Side-chain recognition between a nanobody and ribosomal protein uL22

The target was the bacterial large ribosomal subunit protein uL22: MEAKAMSRWVRVSYDKTRLLTREIQGKKVDEALKFTRFAKTKSAKPVRKCLESAIANAEENYDMDVETLYVKEARVDKGPFLKRVVPNSRGRADLQKKRTSHIMIVVSDEIPGKKKSTTTKKGEADQSAAS

The starting binder was a nanobody (VHH) of 124 residues: QVQLVESGGGLVQTGDSLRLSCAASGRTSSLLQMGWFRQAPGKERELVAAIYVDMGGTYYADFAKGRFTISRDNAKNMLYLRMSSLKPEDTAVYYCAATERLIRYTRQEKYDYWGQGTQVTVSS

In silico complex, binder last:
């Protein structure tokens, strides 16, 4: 099972935030929480809050076991620019672009690389139908 | 590396309220989960309530629901248990516990740090 959270329109650097999300991808959620708690970047708090929301969603909405959760996906997307027209010192207009980013975190209780191989043997019956 | 010190226990009457406190000191910045446990004479230690340090989610044993409240002051590193409508069956030594991991609430063996306990006695 999976649970996710998103934080949209976050005023953080895409590049710096992506470095942080790549560091937590694949980690157990307790390790990821600690990593984001001690990270020194401005992106640390928004990423941590998104992670906390994903964990809370997993437990409250899907009754998942928090002890088994890991960060399956931690992604940052570039958001739209907010274009602002600001006066300059000569009474003309300048464009300011204010970058936004979207943060998405998916947590899962499926151990990475572990298969759930107890599916029905329909595929084996198909393979063994040599007639 | 984390020390937990409980306080606020004592002798009270049936129906009274009592607030237990647990002061955490040392390397508390790595704690992710805390809880209260109790052990009555001749019984196994049991979970009373647990809380996530960052997220604030709580869990209560059935006997505690509606009567007990767990809370935490993160700035002071204090864990609290407010107990109301106390009964003689609540008589026990109450322990504060903490861990650096997120765990299922019932797994007391995975709590890393324990206090020495505070006695709560509820008379008829």
């Amino acid at each position: 099972m999976e649970a996710k959270a998103m934080s949209r329109w976050v005023r953080v650097s895409y590049d710096k935030t992506r470095l942080l999300t790549r560091e937590i991808q694949g980690k157990k959620v307790d390790e990821a929480l600690k990593f984001t708690r001690f990270a020194k970047t401005k992106s640390a708090k928004p990423v941590r809050k998104c992670l906390e929301s994903a964990i809370a969603n997993a437990e409250e909405n899907y009754d998942m076991d928090v002890e088994t959760l890991y960060v399956k996906e931690a992604r940052v997307d570039k958001g739209p620019f907010l274009k602002r027209v600001v006066p300059n010192s000569r009474g003309r207009a300048d464009l300011q672009k204010k970058r936004t980013s979207h943060i998405m975190i998916v947590v899962s209780d499926e151990i990475p690389g572990k298969k759930k191989s107890t599916t029905t043997k329909k595929g084996e019956a198909d393979q063994s139908a040599a007639s | 590396q984390v020390q937990l010190v409980e306080s606020g226990g004592g002798l009270v009457q049936t129906g009274d309220s009592l607030r237990l406190s647990c002061a955490a000191s040392g390397r508390t910045s790595s704690l992710l989960q805390m809880g209260w446990f109790r052990q009555a004479p001749g019984k196994e230690r049991e979970l009373v309530a647990a809380i996530y340090v960052d997220m604030g989610g709580t869990y209560y044993a059935d006997f505690a629901k509606g009567r007990f409240t767990i809370s935490r002051d993160n700035a002071k590193n204090m864990l609290y248990l407010r107990m109301s409508s106390l009964k003689p069956e609540d008589t026990a030594v109450y322990y504060c516990a903490a861990t650096e991991r997120l765990i299922r609430y019932t797994r007391q063996e995975k709590y890393d740090y324990w206090g020495q306990g505070t006695q709560v006695t509820v008379s008829s």

The site was mostly helical. On the target, K34, R37 and F38 formed a basic and aromatic patch, L33, I55 and V66 a hydrophobic one, and E52, E59, E60, D65 and E67 an acidic stretch. The binder's CDR1 loop lay against the first patch, while CDR2 and CDR3 reached across all three.

Residues are numbered sequentially along each chain, not by an antibody scheme. All structures and binding changes described here were computed, not observed. Each step edited the running best, initially the starting nanobody.

The first step was L102→F + R104→N. In CDR3, L102 had rested against target L33, I55 and V66, and R104 had formed a salt bridge with target D65. Predicted binding worsened. The variant could not be placed reliably, so crowding by the ring and loss of the charge pair were only possible explanations.

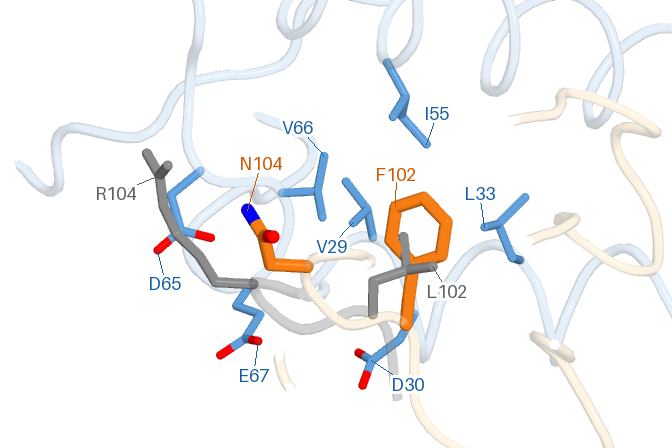
L102→F + R104→N near target L33, I55, D65 and V66, with old side chains gray, new ones orange and target residues blue. Only one of the repeated predictions is pictured each time, with dashes for its possible hydrogen bonds; the discussion ignores those that don't recur across predictions.

Next came S30→N + Y52→V. S30 in CDR1 had grazed target K34 and R37, while Y52 in CDR2 had lain against target E59 and hydrogen-bonded to it. The model indicated impaired binding and gave no dependable structure. Valine cannot supply tyrosine's side-chain hydrogen bond, which may have contributed.

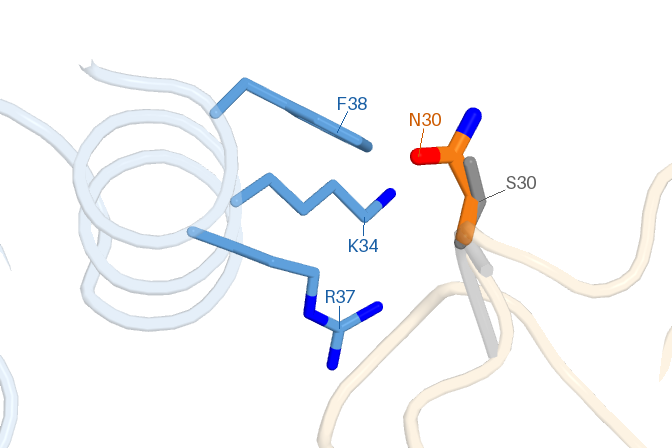
S30→N near target K34, R37 and F38.

L102→K + Y105→N changed the leucine on the hydrophobic patch and a CDR3 tyrosine that had brushed target E59. Against the running best, the variant lost on predicted affinity. Its placement was uncertain, but burying a charge among nonpolar side chains would plausibly be costly.

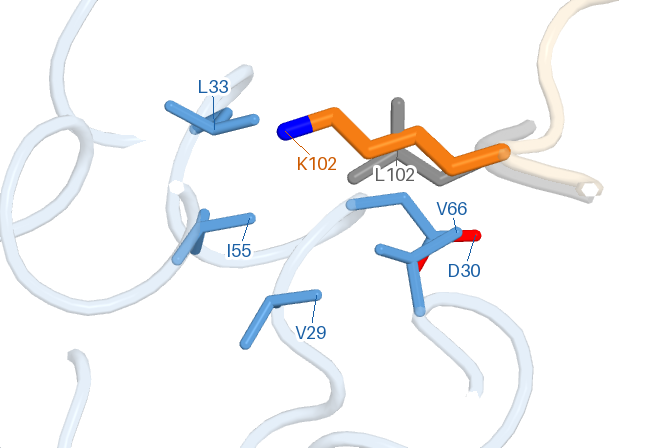
L102→K, overlaid on the earlier pose, near target L33, I55 and V66.

Y52→R + Y105→W replaced both binder tyrosines beside target E59. The target was expected to be bound better, and the variant became the running best. R52 formed a salt bridge with that glutamate, W105 donated a hydrogen bond to it, and binder R104 gained contact with target E67. Fuller engagement of the carboxylate probably helped, though neither edit was tested alone.

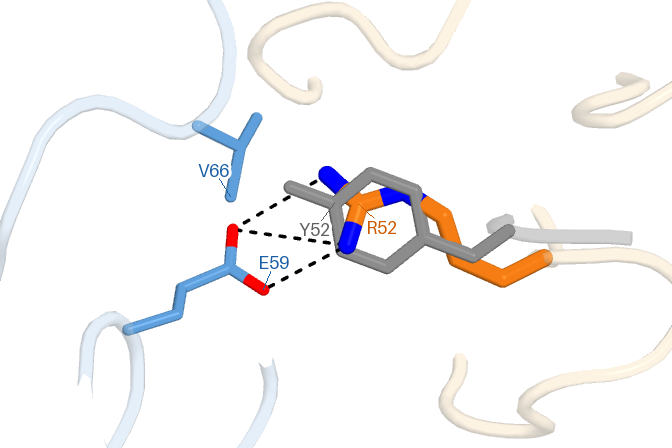
Y52→R near target E59 and V66.

L32→W + I103→D altered a CDR1 leucine lying against target D30 and K34, and a CDR3 isoleucine lying against target E67. Predicted binding worsened sharply, and no trustworthy pose emerged. Tryptophan may have been too bulky, and aspartate may have been repelled by the acidic stretch.

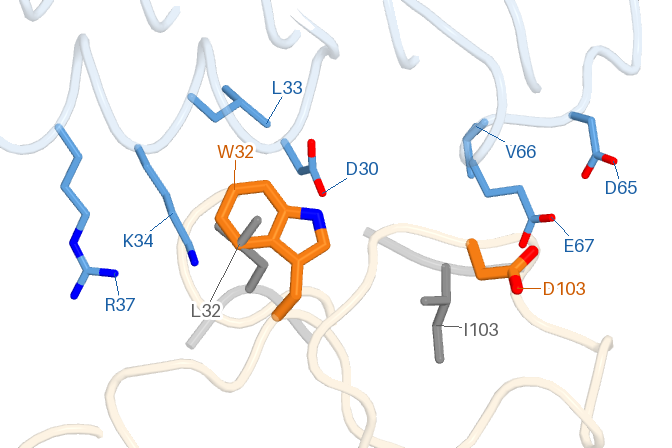
L32→W + I103→D near target D30, K34 and E67.

In S30→Y + D54→E + G57→R, the serine had skimmed target K34, R37 and F38, the CDR2 aspartate had paired with target R37, and the CDR2 glycine had lacked a steady partner. The model returned improved binding, and all three edits were kept. Y30 settled against target F38, E54 bridged target R37 and R48, and R57 lay on target A56 and paired with target E60. Binder R104 lost its contact with target E67. The longer side chains apparently reached partners that the shorter ones could not.

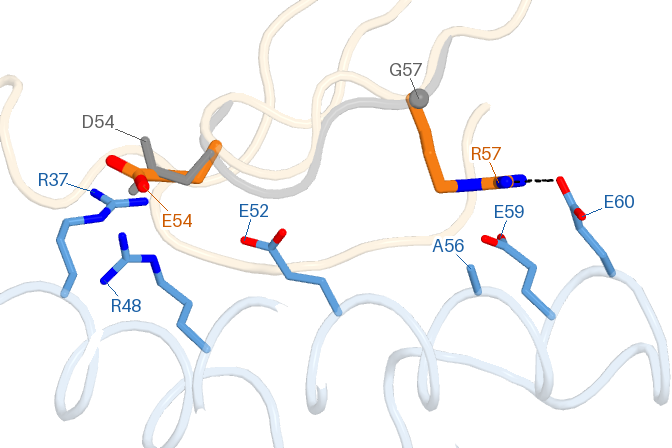
D54→E + G57→R near target R37, R48, A56 and E60, with the old binder overlaid on the new pose.

V53→I + K110→G involved a CDR2 valine with no steady target contact and a CDR3 lysine that by then only grazed target E67. The variant won on computed affinity and became the running best. Neither new residue touched the target steadily, but binder R104 gained close contact and a salt bridge with target E67. The benefit may have been indirect, with removal of the lysine leaving that glutamate to the arginine.

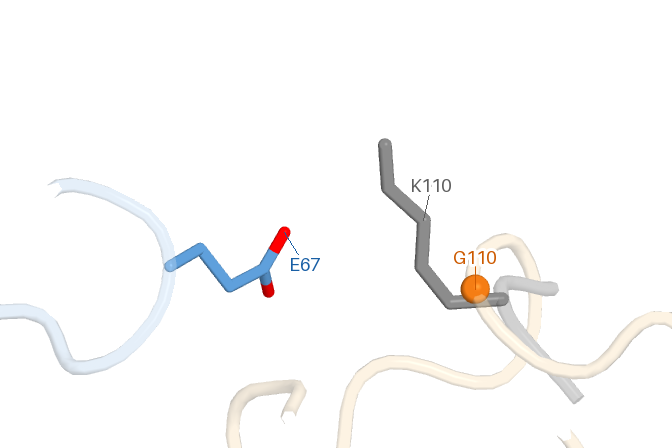
K110→G near target E67.

Y30→F + L31→K + L32→P rewrote part of CDR1. Y30 had touched target F38, L31 had made a backbone hydrogen bond to target R37, and L32 had met target D30 and K34. The target was predicted to be bound worse than by the running best. F30 spread over target L33, K34, R37 and F38, but K31 and P32 made no steady contact, and backbone hydrogen bonds from binder S29 and E100 disappeared. Proline may have distorted the loop.

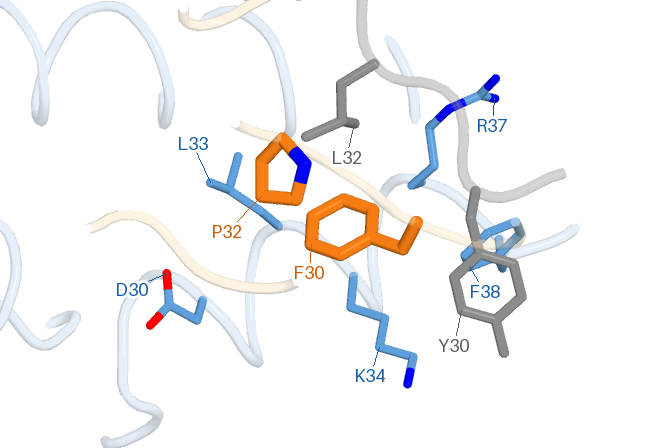
Y30→F + L32→P near target D30, K34, R37 and F38.

In S29→I + R57→K + L102→R, the CDR1 serine had contacted target R37 and F38, the arginine target E60, and the leucine target I55 and V66. Modelled binding worsened greatly. I29 kept the backbone hydrogen bond, K57 kept the salt bridge, and R102 added bonds to target D30 and E52. However, binder L32 lost its packing and binder M55 left target I55. Accommodating a charged group at the hydrophobic patch may have cost more than the new bonds repaid.

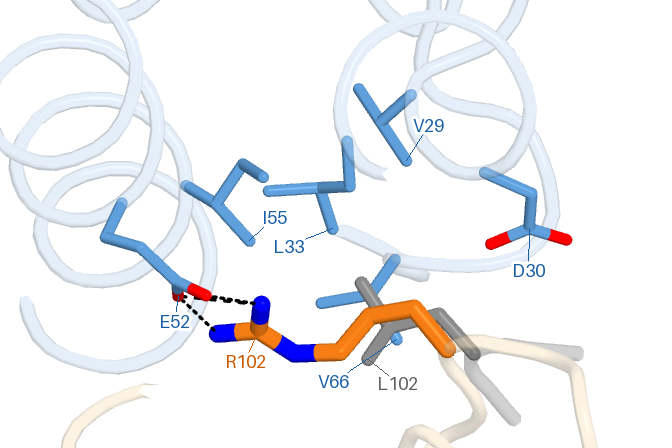
L102→R near target D30, E52, I55 and V66.

L31→F + R52→Y changed the leucine whose backbone bonded to target R37 and the arginine paired with target E59. The model showed essentially unaltered binding, so the running best stood. F31 retained the backbone bond, Y52 hydrogen-bonded to target E59, and binder R57 gained a salt bridge to the same glutamate, perhaps covering for the missing arginine.

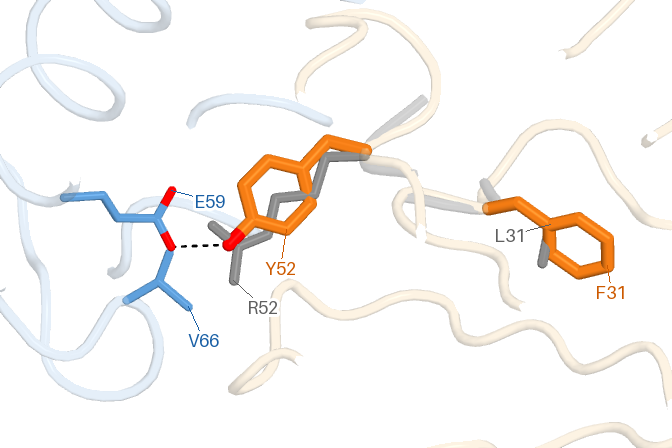
L31→F + R52→Y with target E59 and V66, the old binder overlaid on the new pose.

R52→F + E54→K replaced the salt-bridge partners of target E59 and R37, respectively. The variant lost heavily on predicted affinity. F52 leaned on target V66, while K54 put a positive charge beside target R37, which lost its hydrogen bond with binder L31. Repulsion and the loss of both original charge pairs were likely causes.

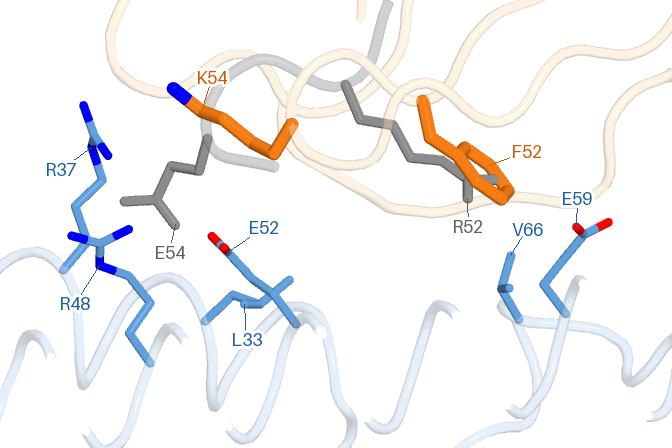
R52→F + E54→K near target R37, E59 and V66.

R52→Y + W105→Y + G110→K restored three starting residues. R52 and W105 had held target E59, and G110 had made no steady contact. The target was expected to be bound far worse. Y52 hydrogen-bonded to target E59, but Y105 scarcely reached it. K110 paired with target E67, while binder R104 left that residue for target D63. Since Y52 had been tolerated alongside F31, the edits at 105 and 110 seemed the likelier causes.

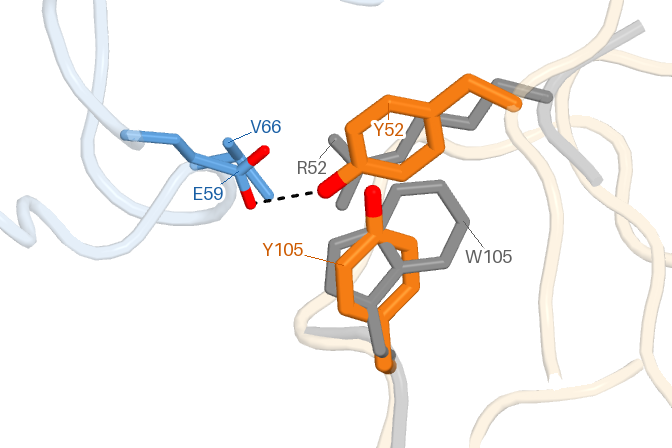
R52→Y + W105→Y near target E59 and V66.

In M55→F + R104→Y, the CDR2 methionine had rested on target E52 and I55, and the arginine had bridged target D65 and E67. Predicted binding held, and the edits were not kept. F55 lay against target R48, K49 and E52, while Y104 retained only a backbone hydrogen bond to target E67. Either the arginine's salt bridges were dispensable or gains elsewhere offset their loss.

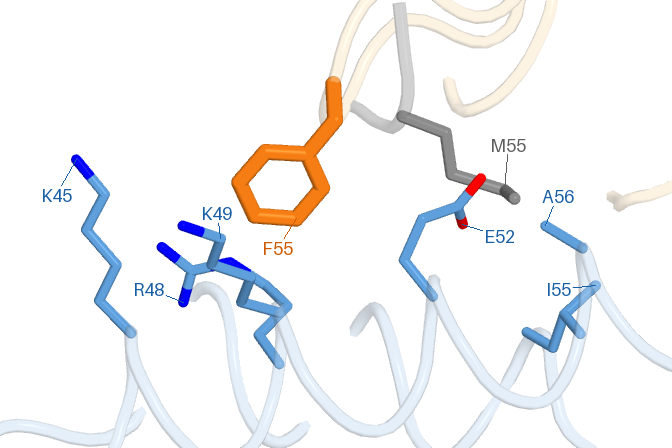
M55→F near target R48, K49, E52 and I55.

S29→D + Y30→L changed two residues lying against target F38, the serine also bonding through its backbone to target R37. The computed result was roughly unchanged binding, and the running best stayed. D29 and L30 preserved these contacts, suggesting that neither serine nor an aromatic ring was essential there.

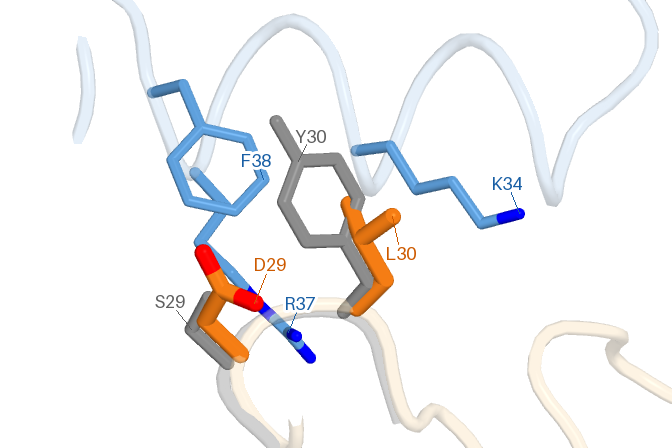
S29→D + Y30→L near target K34, R37 and F38, with the old binder overlaid on the new pose.

L31→V + E54→A altered residues that had held target R37 by a backbone hydrogen bond and a salt bridge, respectively. The variant lost by a wide margin on modelled affinity. V31 merely brushed target R37, and A54 hardly reached target E52. Target K34 also lost contacts with binder L32 and E100. Together with the lysine variant, this suggested that an acid at binder position 54 mattered, although neither test isolated it.

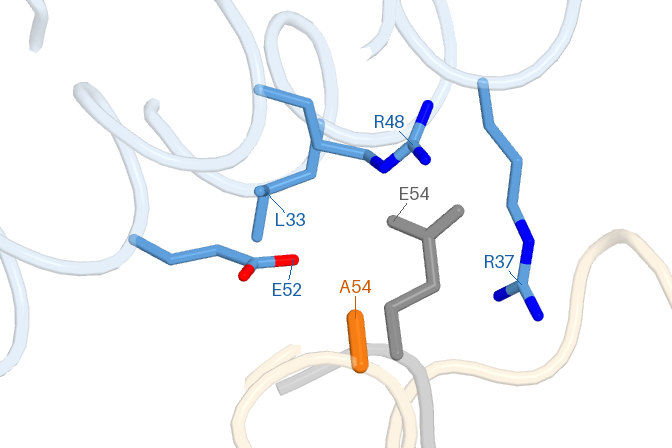
E54→A near target R37, R48 and E52.

L31→D + M55→K changed the same leucine at target R37 and the methionine on target E52 and I55. The target was predicted to be bound less well. D31 kept the backbone bond, but K55 touched target E52 without a salt bridge and no longer covered target I55. Because F55 had also left that isoleucine without a net penalty, the cost may have come from losing nonpolar character at position 55 or 31.

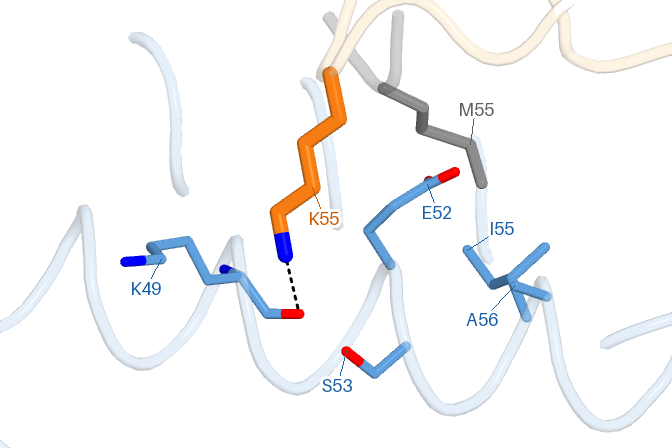
M55→K near target K49, E52 and I55.

In L32→Y + R52→K + I103→L, the leucine had contacted target D30 and K34, the arginine target E59, and the isoleucine target E67. Computed binding worsened markedly. K52 kept the salt bridge, but Y32 moved to target L33 and R37, L103 only skimmed target V66 and E67, and binder E100 lost its backbone bond to target K34. Poorer shape matching at 32 or 103 was a plausible reason.

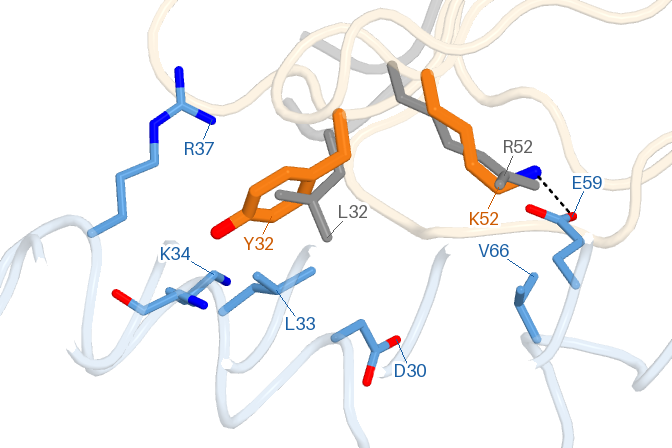
L32→Y + R52→K near target L33, K34, R37 and E59.

I103→Y + R104→Y replaced the isoleucine against target E67 and the arginine paired with target D65 and E67. The model gave severely impaired binding. The pose shifted: Y103 still met target E67, but Y104 only grazed target V66, and binder R107 lost its packing against target E67. Y104 had been tolerated alongside F55, so the ring at 103, or the two rings together, may have displaced the loop.

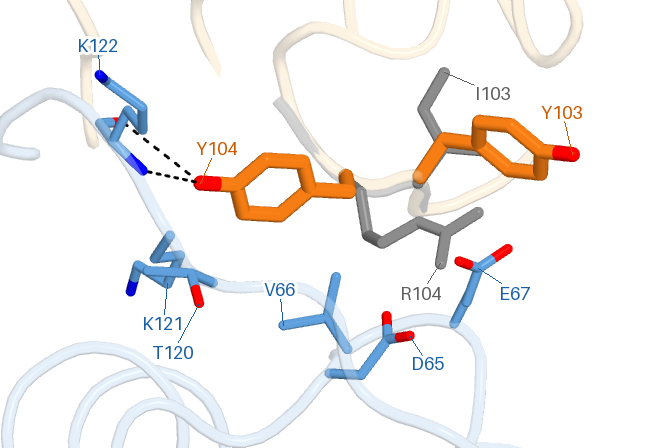
I103→Y + R104→Y near target D65, V66 and E67, with the old binder overlaid on the new pose.

The best design overall carried S30→Y + Y52→R + V53→I + D54→E + G57→R + Y105→W + K110→G. It was predicted to bind far better than the starting nanobody, with moderate confidence in the modelled interface.

Its sequence was: QVQLVESGGGLVQTGDSLRLSCAASGRTSYLLQMGWFRQAPGKERELVAAIRIEMGRTYYADFAKGRFTISRDNAKNMLYLRMSSLKPEDTAVYYCAATERLIRWTRQEGYDYWGQGTQVTVSS

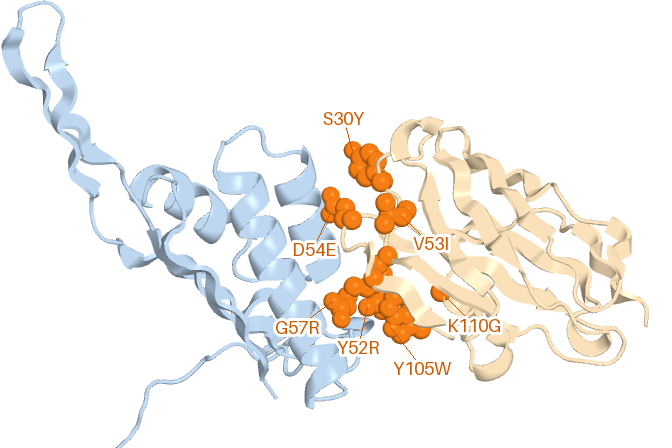
The final complex, with the target pale blue, the binder pale orange and side chains that differ from the start as orange spheres.

The predictions favored a binder that matched the target's charges patch by patch, although edits always came in groups and individual roles remained inferences. On the acidic stretch, that meant tryptophan at binder position 105 and arginine or tyrosine at 52 for target E59, arginine at 57 for target E60, and arginines at 104 and 107 around target D65 and E67, with glycine rather than lysine at 110. Target R37 was best met by an acid at binder position 54 and by the CDR1 backbone at 29 and 31. The favored nonpolar contacts came from binder L32, L102 and I103, with methionine or phenylalanine at 55, while positions 29 to 31 and 104 allowed some variation.

The predictions argued against charged side chains at binder positions 55, 102 and 103, aromatic rings at 32, 102 and 103, proline at 32, and removal of the acid at 54.